# A nanobody against a bacterial DUF2442 domain-containing protein

Target, the DUF2442 domain-containing protein: MVRVRSVEIEPNFHLRLTFTNGETRCFDMRPYLDLPVFRRLRDPAFFALAHVEYGTVVWPGAIDIAPETLYERSMAVVRTETSHHA

Starting nanobody, numbered sequentially along the chain: QVQLVESGGGSVQAGGSLRLSCAASGSTSSINIYGWFRQAPGKEREGVAALRVRDGATYYANSVKGRFTVSLDNAKNTVYLQMNSLKPEDTALYYCAAFTNIPERKSPDDTSDYWGQGTQVTVSA

This is the structural model for those sequences.
């Protein structure tokens, strides 16, 4: 089972995640902000306090989200390192 | 371990400005994010602003956006909160916090968050 190794905050309530399997993925938290447990995350300053604990993303106040949800509902980040349009 | 000491609080009239400072000491190289929180009497503690150390990205609560600015002096390990256009609703005890990434807990003494003692801000109508 994959776990979260690191988290970075991106605009519009997105999380940039690295996983223990080496993948980097981007997760949109907006569909979840209406749930009572995540309502505090609507505040960008509170959302930005995301950090990794126990192999998943955690916010102050013991707010967390299952690592399976983060992995299964995220989008793979594709690196655009090619020079074929030069 | 990380120690955080806030300063710069005080009393000001509505429309005024204050600048809070938070001096960090100890194992500061492990800090991923600095945050400012506030708590008014009888209310829950709420996030105000945050700064990611790696690239300086900043984040603000909707209630303070455009009025408050968070910044970091990396050389001094000091994070600042510039508060402009203050309102009575901004009256609160303001806390500095620092957060690290801890992917797996190694012992009960491991901690991902550090907090200062708080500095009072009072805004008169």
């Amino acid at each position: 089972m994959v776990r979260v190794r690191s988290v970075e905050i991106e605009p519009n309530f997105h999380l940039r995640l690295t996983f223990t399997n080496g993948e980097t993925r981007c997760f949109d938290m907006r569909p979840y902000l209406d749930l009572p447990v995540f309502r505090r995350l609507r505040d960008p300053a509170f959302f930005a306090l995301a950090h990794v604990e126990y192999g998943t993303v955690v916010w102050p106040g013991a707010i967390d989200i299952a690592p399976e949800t983060l992995y299964e509902r995220s989008m793979a980040v594709v690196r655009t390192e090619t020079s074929h349009h030069a | 371990q990380v120690q955080l000491v806030e300063s710069g609080g005080g009393s000001v009239q509505a429309g005024g400005s204050l600048r809070l400072s938070c001096a960090a000491s100890g194992s500061t190289s492990s800090i991923n994010i600095y945050g400012w929180f506030r708590q008014a009497p009888g209310k829950e503690r709420e996030g105000v602003a945050a700064l990611r150390v790696r690239d300086g990205a900043t984040y603000y609560a909707n209630s303070v956006k455009g009025r408050f600015t968070v910044s970091l002096d990396n050389a001094k390990n000091t994070v600042y909160l510039q508060m402009n256009s203050l309102k009575p609703e901004d009256t609160a005890l303001y806390y500095c916090a620092a957060f690290t990434n801890i992917p797996e807990r190694k012992s009960p003494d491991d901690t991902s968050d550090y907090w200062g003692q708080g500095t009072q801000v009072t805004v008169s109508a």

All structures and binding effects described here are computed, not measured.

## 1. Mutant Y59N

The edit replaces Tyr59, in the binder's CDR2, with the smaller, polar asparagine. The starting design, which is the initial reference, has no reliable placement on the target, so Tyr59 has no known partners.

Computed binding goes down. The mutant is no easier to place, leaving no contacts to explain the drop, and Tyr59 stays.

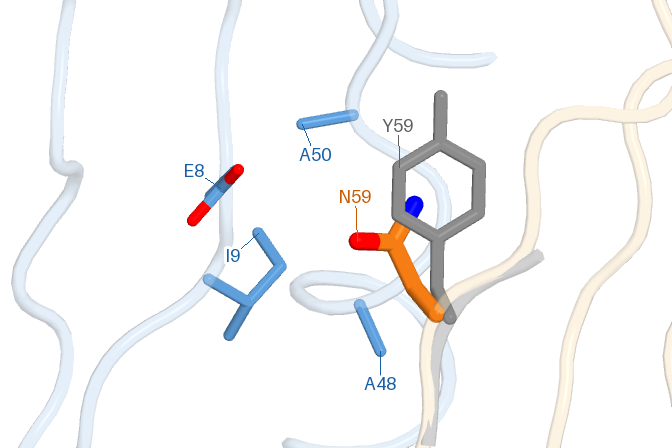
Y59N with the old binder overlaid on the new pose, showing the old side chain in gray, the new in orange, and target Glu8, Ile9, Ala48 and Ala50 in blue. Throughout, dashed lines are the polar contacts of just the one model drawn; a bond that most other predictions lack is treated as absent in the text.

## 2. Mutant I33P/R54K

Ile33 in CDR1 becomes proline and Arg54 in CDR2 becomes lysine. Neither old residue has contacts that can be assigned.

Computed binding goes up, and this mutant becomes the reference. It takes a defined position, with binder Pro33 against the target's Pro60–Gly61 loop and Lys54 making no lasting contact. Proline may stiffen CDR1 while offering a compact nonpolar surface to that loop, although the effects of the two edits cannot be separated.

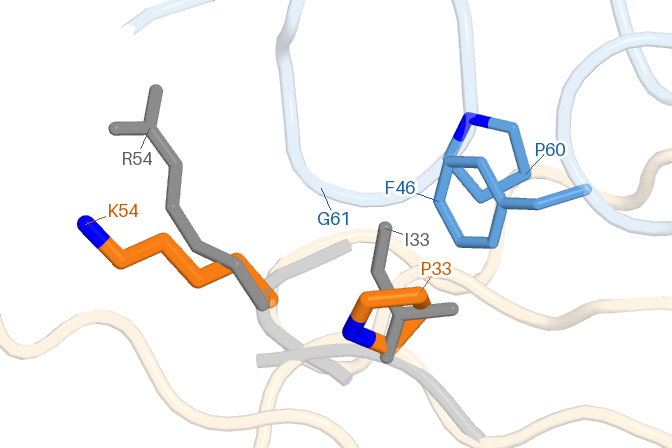
I33P/R54K near target Phe46, Pro60 and Gly61, with the old binder overlaid on the new pose.

## 3. Mutant P33L/T100E

Leucine replaces Pro33, which rests on target Pro60 and Gly61. In CDR3, glutamate replaces Thr100, which forms a backbone hydrogen bond with target Arg40.

The pair sends computed binding down and is dropped. No dependable pose remains. Leucine may fit the loop poorly, or glutamate may disturb CDR3; adding an acid near an arginine does not ensure a salt bridge.

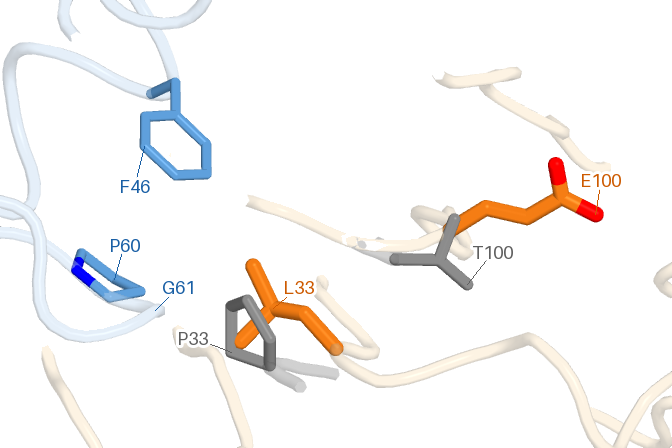
P33L/T100E with target Phe46, Pro60 and Gly61.

## 4. Mutant F99D/D113E

Both edits lie in CDR3. Binder Phe99 lies against Arg40 and Phe46 in the target's helical region, and binder Asp113 forms a salt bridge with that same arginine.

Computed binding goes down sharply, so the reference stands. The model cannot place this mutant with confidence. Aspartate probably cannot replace a ring's nonpolar packing, and glutamate, though still negative, may reach too far for the original salt bridge.

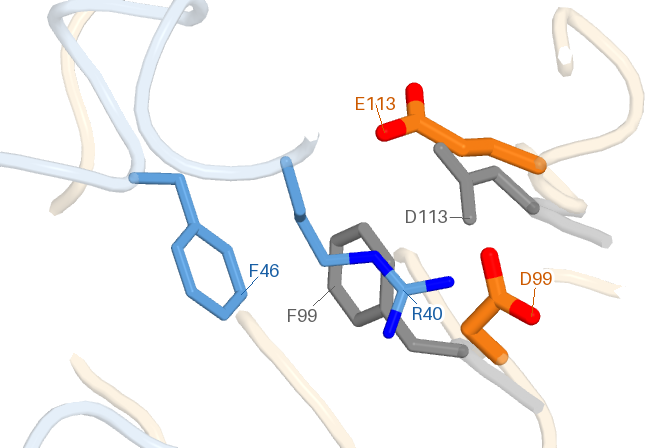
F99D/D113E overlaid on the reference pose, with target Arg40 and Phe46.

## 5. Mutant F99M/N101L

Methionine takes the place of Phe99 against target Arg40 and Phe46. Leucine replaces nearby CDR3 residue Asn101, which only grazes Arg40.

Down goes computed binding, by a large margin, and neither edit is kept. The pose becomes uncertain. Methionine is hydrophobic but flexible, so the site may need a flat, rigid ring; the leucine could also be responsible.

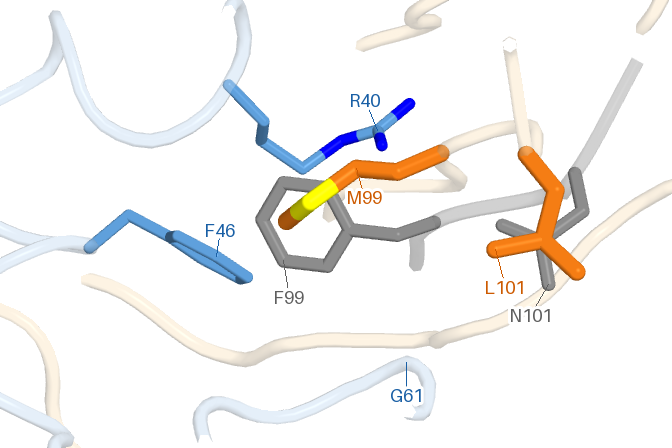
F99M/N101L with target Arg40, Phe46 and Gly61.

## 6. Mutant F99Y/N101L

Here Phe99 gains a hydroxyl while keeping the ring that meets target Arg40 and Phe46. Leucine again replaces Asn101, with its faint contact to Arg40.

Computed binding again goes far down, and the mutant is set aside without a settled pose. The hydroxyl may be hard to accommodate, but because this mutant and the previous one share N101L, neither shows that its edit at 99 is the cause.

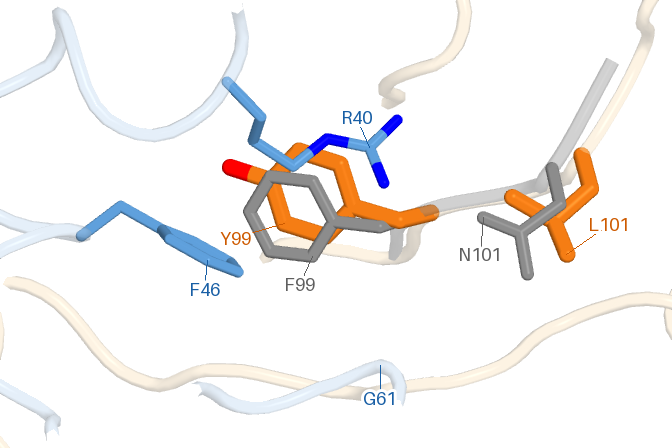
F99Y/N101L overlaid on the reference pose, with target Arg40, Phe46 and Gly61.

## 7. Mutant P33V/D113S

Valine replaces the binder proline that sits on target Pro60 and Gly61. Serine replaces Asp113, the charged partner of target Arg40.

With these edits computed binding goes down steeply, and the reference is unchanged. No convincing placement survives. Serine cannot form a salt bridge and valine lacks proline's backbone constraint, so either could account for the loss.

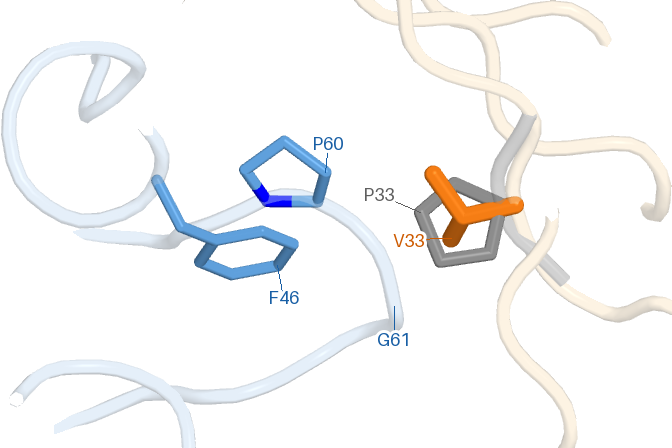
The P33V edit overlaid on the reference pose, with target Phe46, Pro60 and Gly61.

## 8. Mutant Y59F

This edit removes only the hydroxyl of binder Tyr59. In the reference, that residue touches target Leu49, His51, Trp59 and Pro60 and forms a hydrogen bond to His51.

Computed binding goes up substantially, making this the new reference. The pose shifts: Phe59 lies against target His51, Val58, Trp59 and Pro60, and binder Pro33 now also reaches target Phe46. The hydrogen bond is gone, as is the Leu49 contact. A plain ring probably settles better into this largely nonpolar patch, where a hydroxyl must shed water and satisfy a strict bonding geometry.

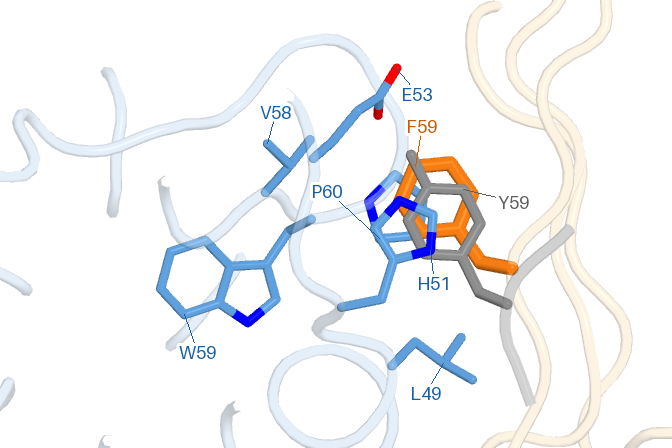
Y59F with target Leu49, His51, Glu53, Val58, Trp59 and Pro60.

## 9. Mutant P33V/F59Y

Valine replaces Pro33, which now contacts target Phe46, Pro60 and Gly61. Tyrosine returns in place of Phe59, which contacts target His51, Val58, Trp59 and Pro60.

A large fall in computed binding follows, and both edits are discarded. Val33 keeps only Pro60, while Tyr59 loses Val58 and makes no hydrogen bond to His51. Binder Gly47, in the framework, gains a backbone-to-backbone hydrogen bond with target Ala45, which apparently cannot offset the poorer packing.

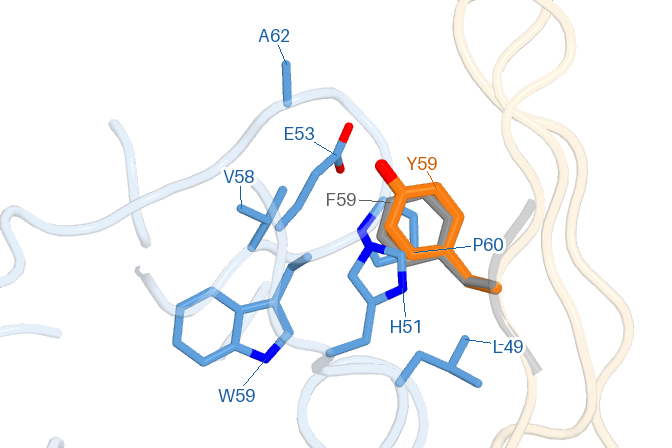
The F59Y edit with target Leu49, His51, Glu53, Val58, Trp59, Pro60 and Ala62.

## 10. Mutant P33M/D110E

Methionine replaces Pro33 against target Phe46, Pro60 and Gly61. Asp110, a CDR3 residue with no persistent target contact, becomes glutamate.

Computed binding goes down heavily, and the reference holds. The mutant has no trustworthy pose. The edit at 33 is the likelier cause, since it puts a long, flexible chain where a compact ring sat, but an indirect effect of Glu110 cannot be excluded.

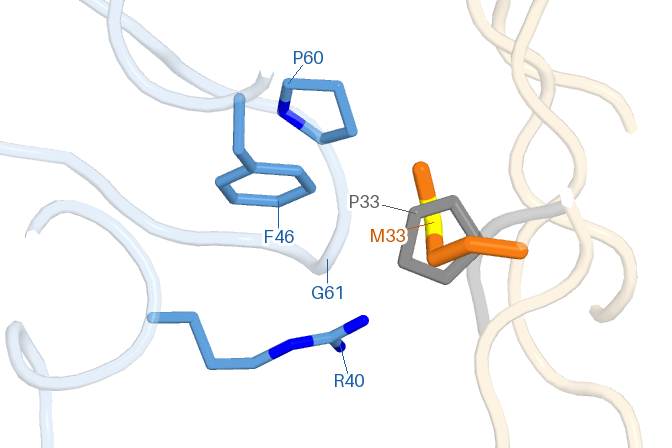
The P33M edit with target Arg40, Phe46, Pro60 and Gly61.

## 11. Mutant A50W/F59S

In CDR2, tryptophan replaces Ala50, which touches target Pro60. Serine replaces Phe59, whose ring meets target His51, Val58, Trp59 and Pro60.

The mutant takes computed binding far down and is not retained. Its position on the target is unresolved. Tryptophan may crowd Pro60 while serine leaves the nonpolar patch uncovered; bulk added at one position need not replace bulk removed at another.

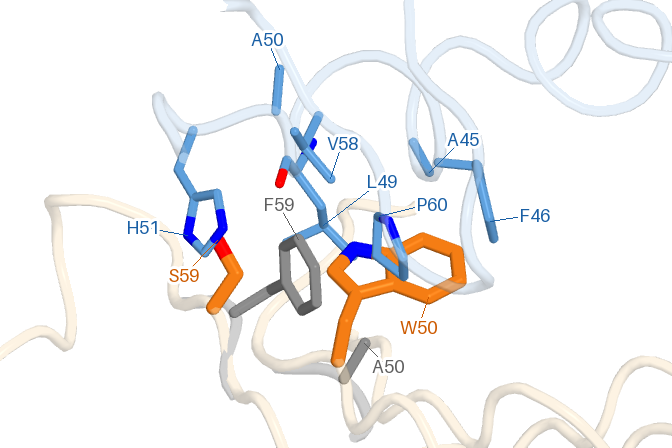
A50W/F59S overlaid on the reference pose, with target Ala45, Phe46, Leu49, Ala50, His51, Val58 and Pro60.

## 12. Mutant N32H/I102F

Histidine replaces CDR1 residue Asn32, which brushes target Arg40 and Gly61. Phenylalanine replaces CDR3 residue Ile102, in light contact with target Pro36, Val37 and Arg40.

Computed binding goes down a long way, leaving the reference in place. His32 lies against Gly61 and hydrogen-bonds to its backbone, but Phe102 finds no stable partner and binder Pro33 loses target Phe46. The new bond may come at the cost of packing next door.

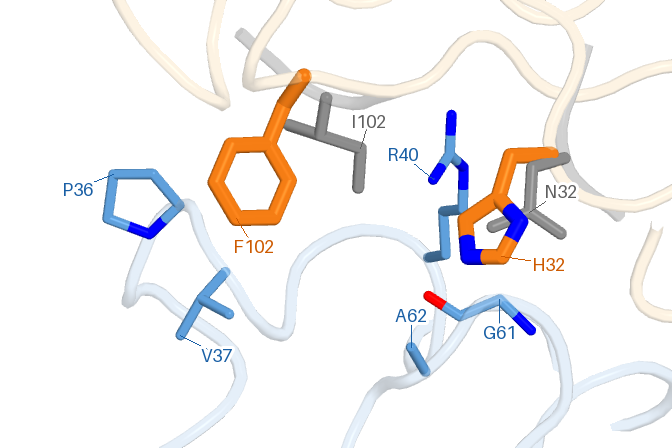
N32H/I102F with target Pro36, Val37, Arg40, Gly61 and Ala62.

## 13. Mutant N32L/D113T

Leucine replaces Asn32, at the margin of target Arg40 and Gly61. Threonine replaces Asp113, which is salt-bridged to Arg40.

Together they bring computed binding down sharply, and neither is carried forward. The pose is no longer well defined. Removing the charge that pairs with Arg40 is a plausible cause, although leucine may also unsettle CDR1.

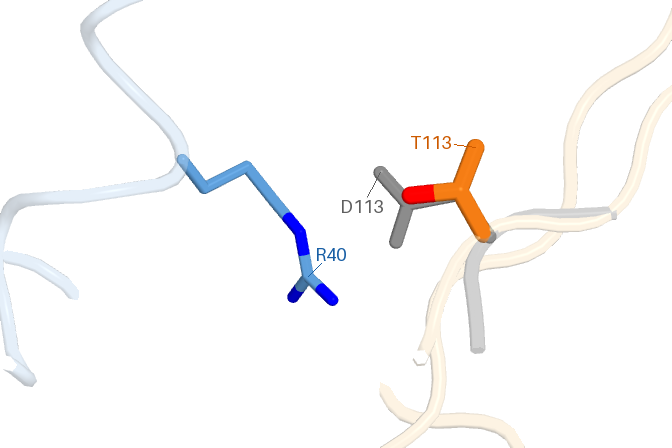
The D113T edit overlaid on the reference pose, with target Arg40.

## 14. Mutant F99T

Threonine, small and polar, replaces the binder's Phe99 ring against target Arg40 and Phe46.

On its own this edit drives computed binding far down, so Phe99 stays. The mutant cannot be placed reliably, and this time no second edit shares the responsibility. Phenylalanine's broad face probably suits both the target's aromatic ring and its long arginine side chain, a reading consistent with the aspartate, methionine and tyrosine mutants.

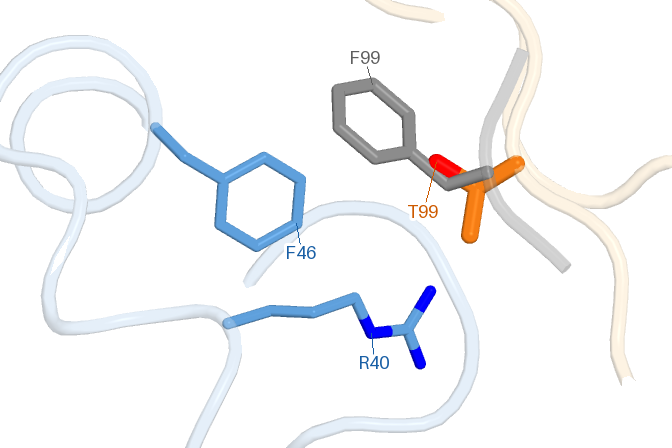
F99T with target Arg40 and Phe46.

## 15. Mutant T100V/P108T

Valine, similar in shape but nonpolar, replaces Thr100, which has a backbone hydrogen bond with target Arg40. Threonine replaces Pro108, a CDR3 residue without a regular target partner.

Computed binding goes up, and the reference now carries both edits. Val100 preserves the backbone bond, which needs no side-chain hydroxyl, and Thr108 still makes no sustained contact. Elsewhere, binder Gly47 gains the backbone bond to target Ala45, and Phe59 now touches target Leu49. A subtle reseating of the binder may be responsible, but the contacts do not reveal which edit helps.

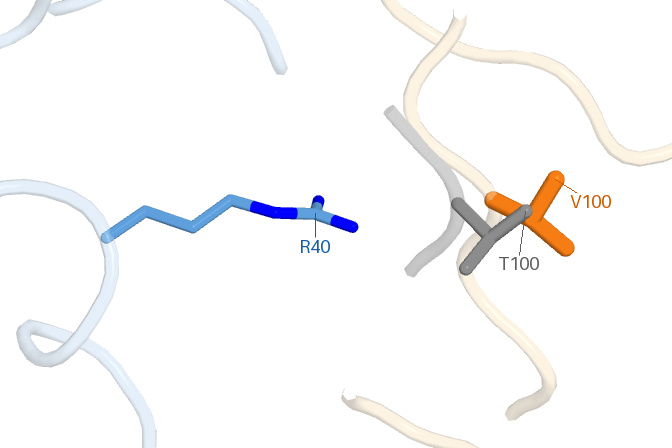
The T100V edit with target Arg40.

## 16. Mutant A57K/F59Y

Lysine replaces Ala57, a CDR2 residue that makes no consistent contact. Tyrosine replaces Phe59, now against target Leu49, His51, Val58, Trp59 and Pro60.

Computed binding goes down markedly, and the mutant is dropped. Lys57 only skims target Glu53, while Tyr59 loses Leu49 and gains no hydrogen bond. This agrees with the earlier preference for phenylalanine, though the lysine may contribute.

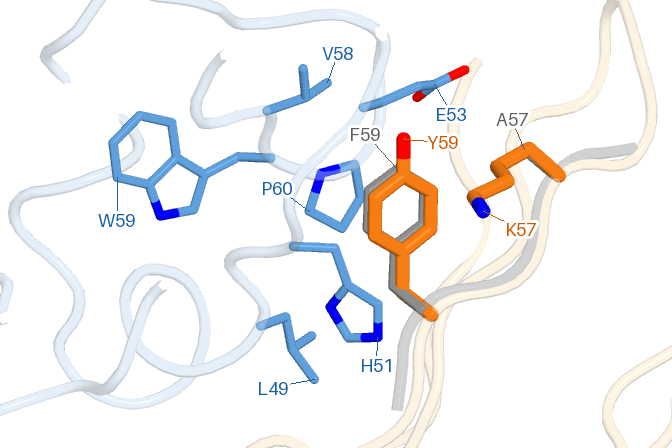
A57K/F59Y with target Leu49, His51, Glu53, Val58, Trp59 and Pro60.

## 17. Mutant A57K/D113S

Lysine again replaces Ala57, which lacks a steady partner, and serine replaces Asp113, the salt-bridge partner of target Arg40.

The result is a large move down in computed binding, so the reference is retained. Lys57 rests against target Glu53 without forming a salt bridge, and Ser113 scarcely reaches Arg40. The lost ion pair is a likely cause, although neither edit is tested alone.

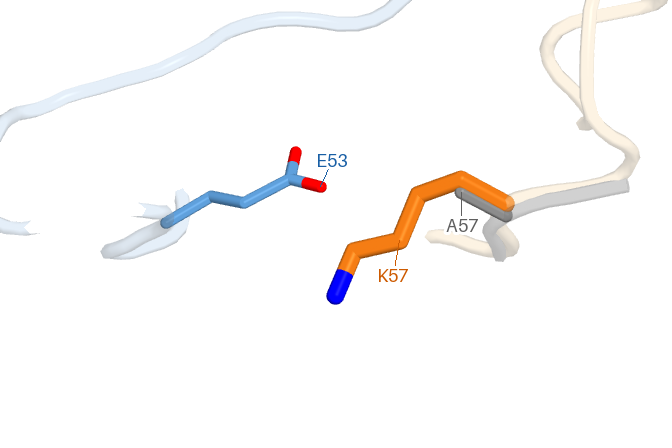
The A57K edit with target Glu53.

## What this target wants from a binder

The best design is mutant 15, carrying I33P/R54K/Y59F/T100V/P108T. Its computed binding is far above that of the start, and its interface is predicted with confidence.

Final nanobody: QVQLVESGGGSVQAGGSLRLSCAASGSTSSINPYGWFRQAPGKEREGVAALRVKDGATFYANSVKGRFTVSLDNAKNTVYLQMNSLKPEDTALYYCAAFVNIPERKSTDDTSDYWGQGTQVTVSA

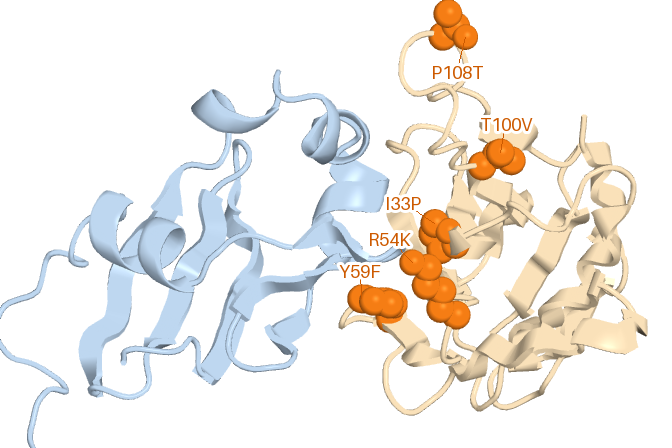
The final complex, with the target in pale blue, the binder in pale orange and the side chains that differ from the start as orange spheres.

The predictions favor phenylalanine at binder positions 59 and 99, the two choices supported by single edits. Phe59 covers target Leu49, His51, Val58, Trp59 and Pro60, while Phe99 meets target Arg40 and Phe46. They also favor compact residues around the target's Pro60–Gly61 loop, namely Pro33 and Ala50, and they favor Asp113 and the backbone bond of Val100 at target Arg40. This evidence comes only from paired edits.

Other modelled contacts go untested. Binder Phe37 packs against target Ala45 and Phe46, Gly47 bonds to the Ala45 backbone, and Arg52 forms a salt bridge with target Glu53 while touching Ala62. Binder Asp55 also lies near Glu53, a possible source of repulsion.

The predictions disfavor a hydroxyl on the ring at 59, loss of the ring at 99, and replacement of Pro33 or Asp113, even by similar residues. They give no support to trading close nonpolar packing for an extra hydrogen bond.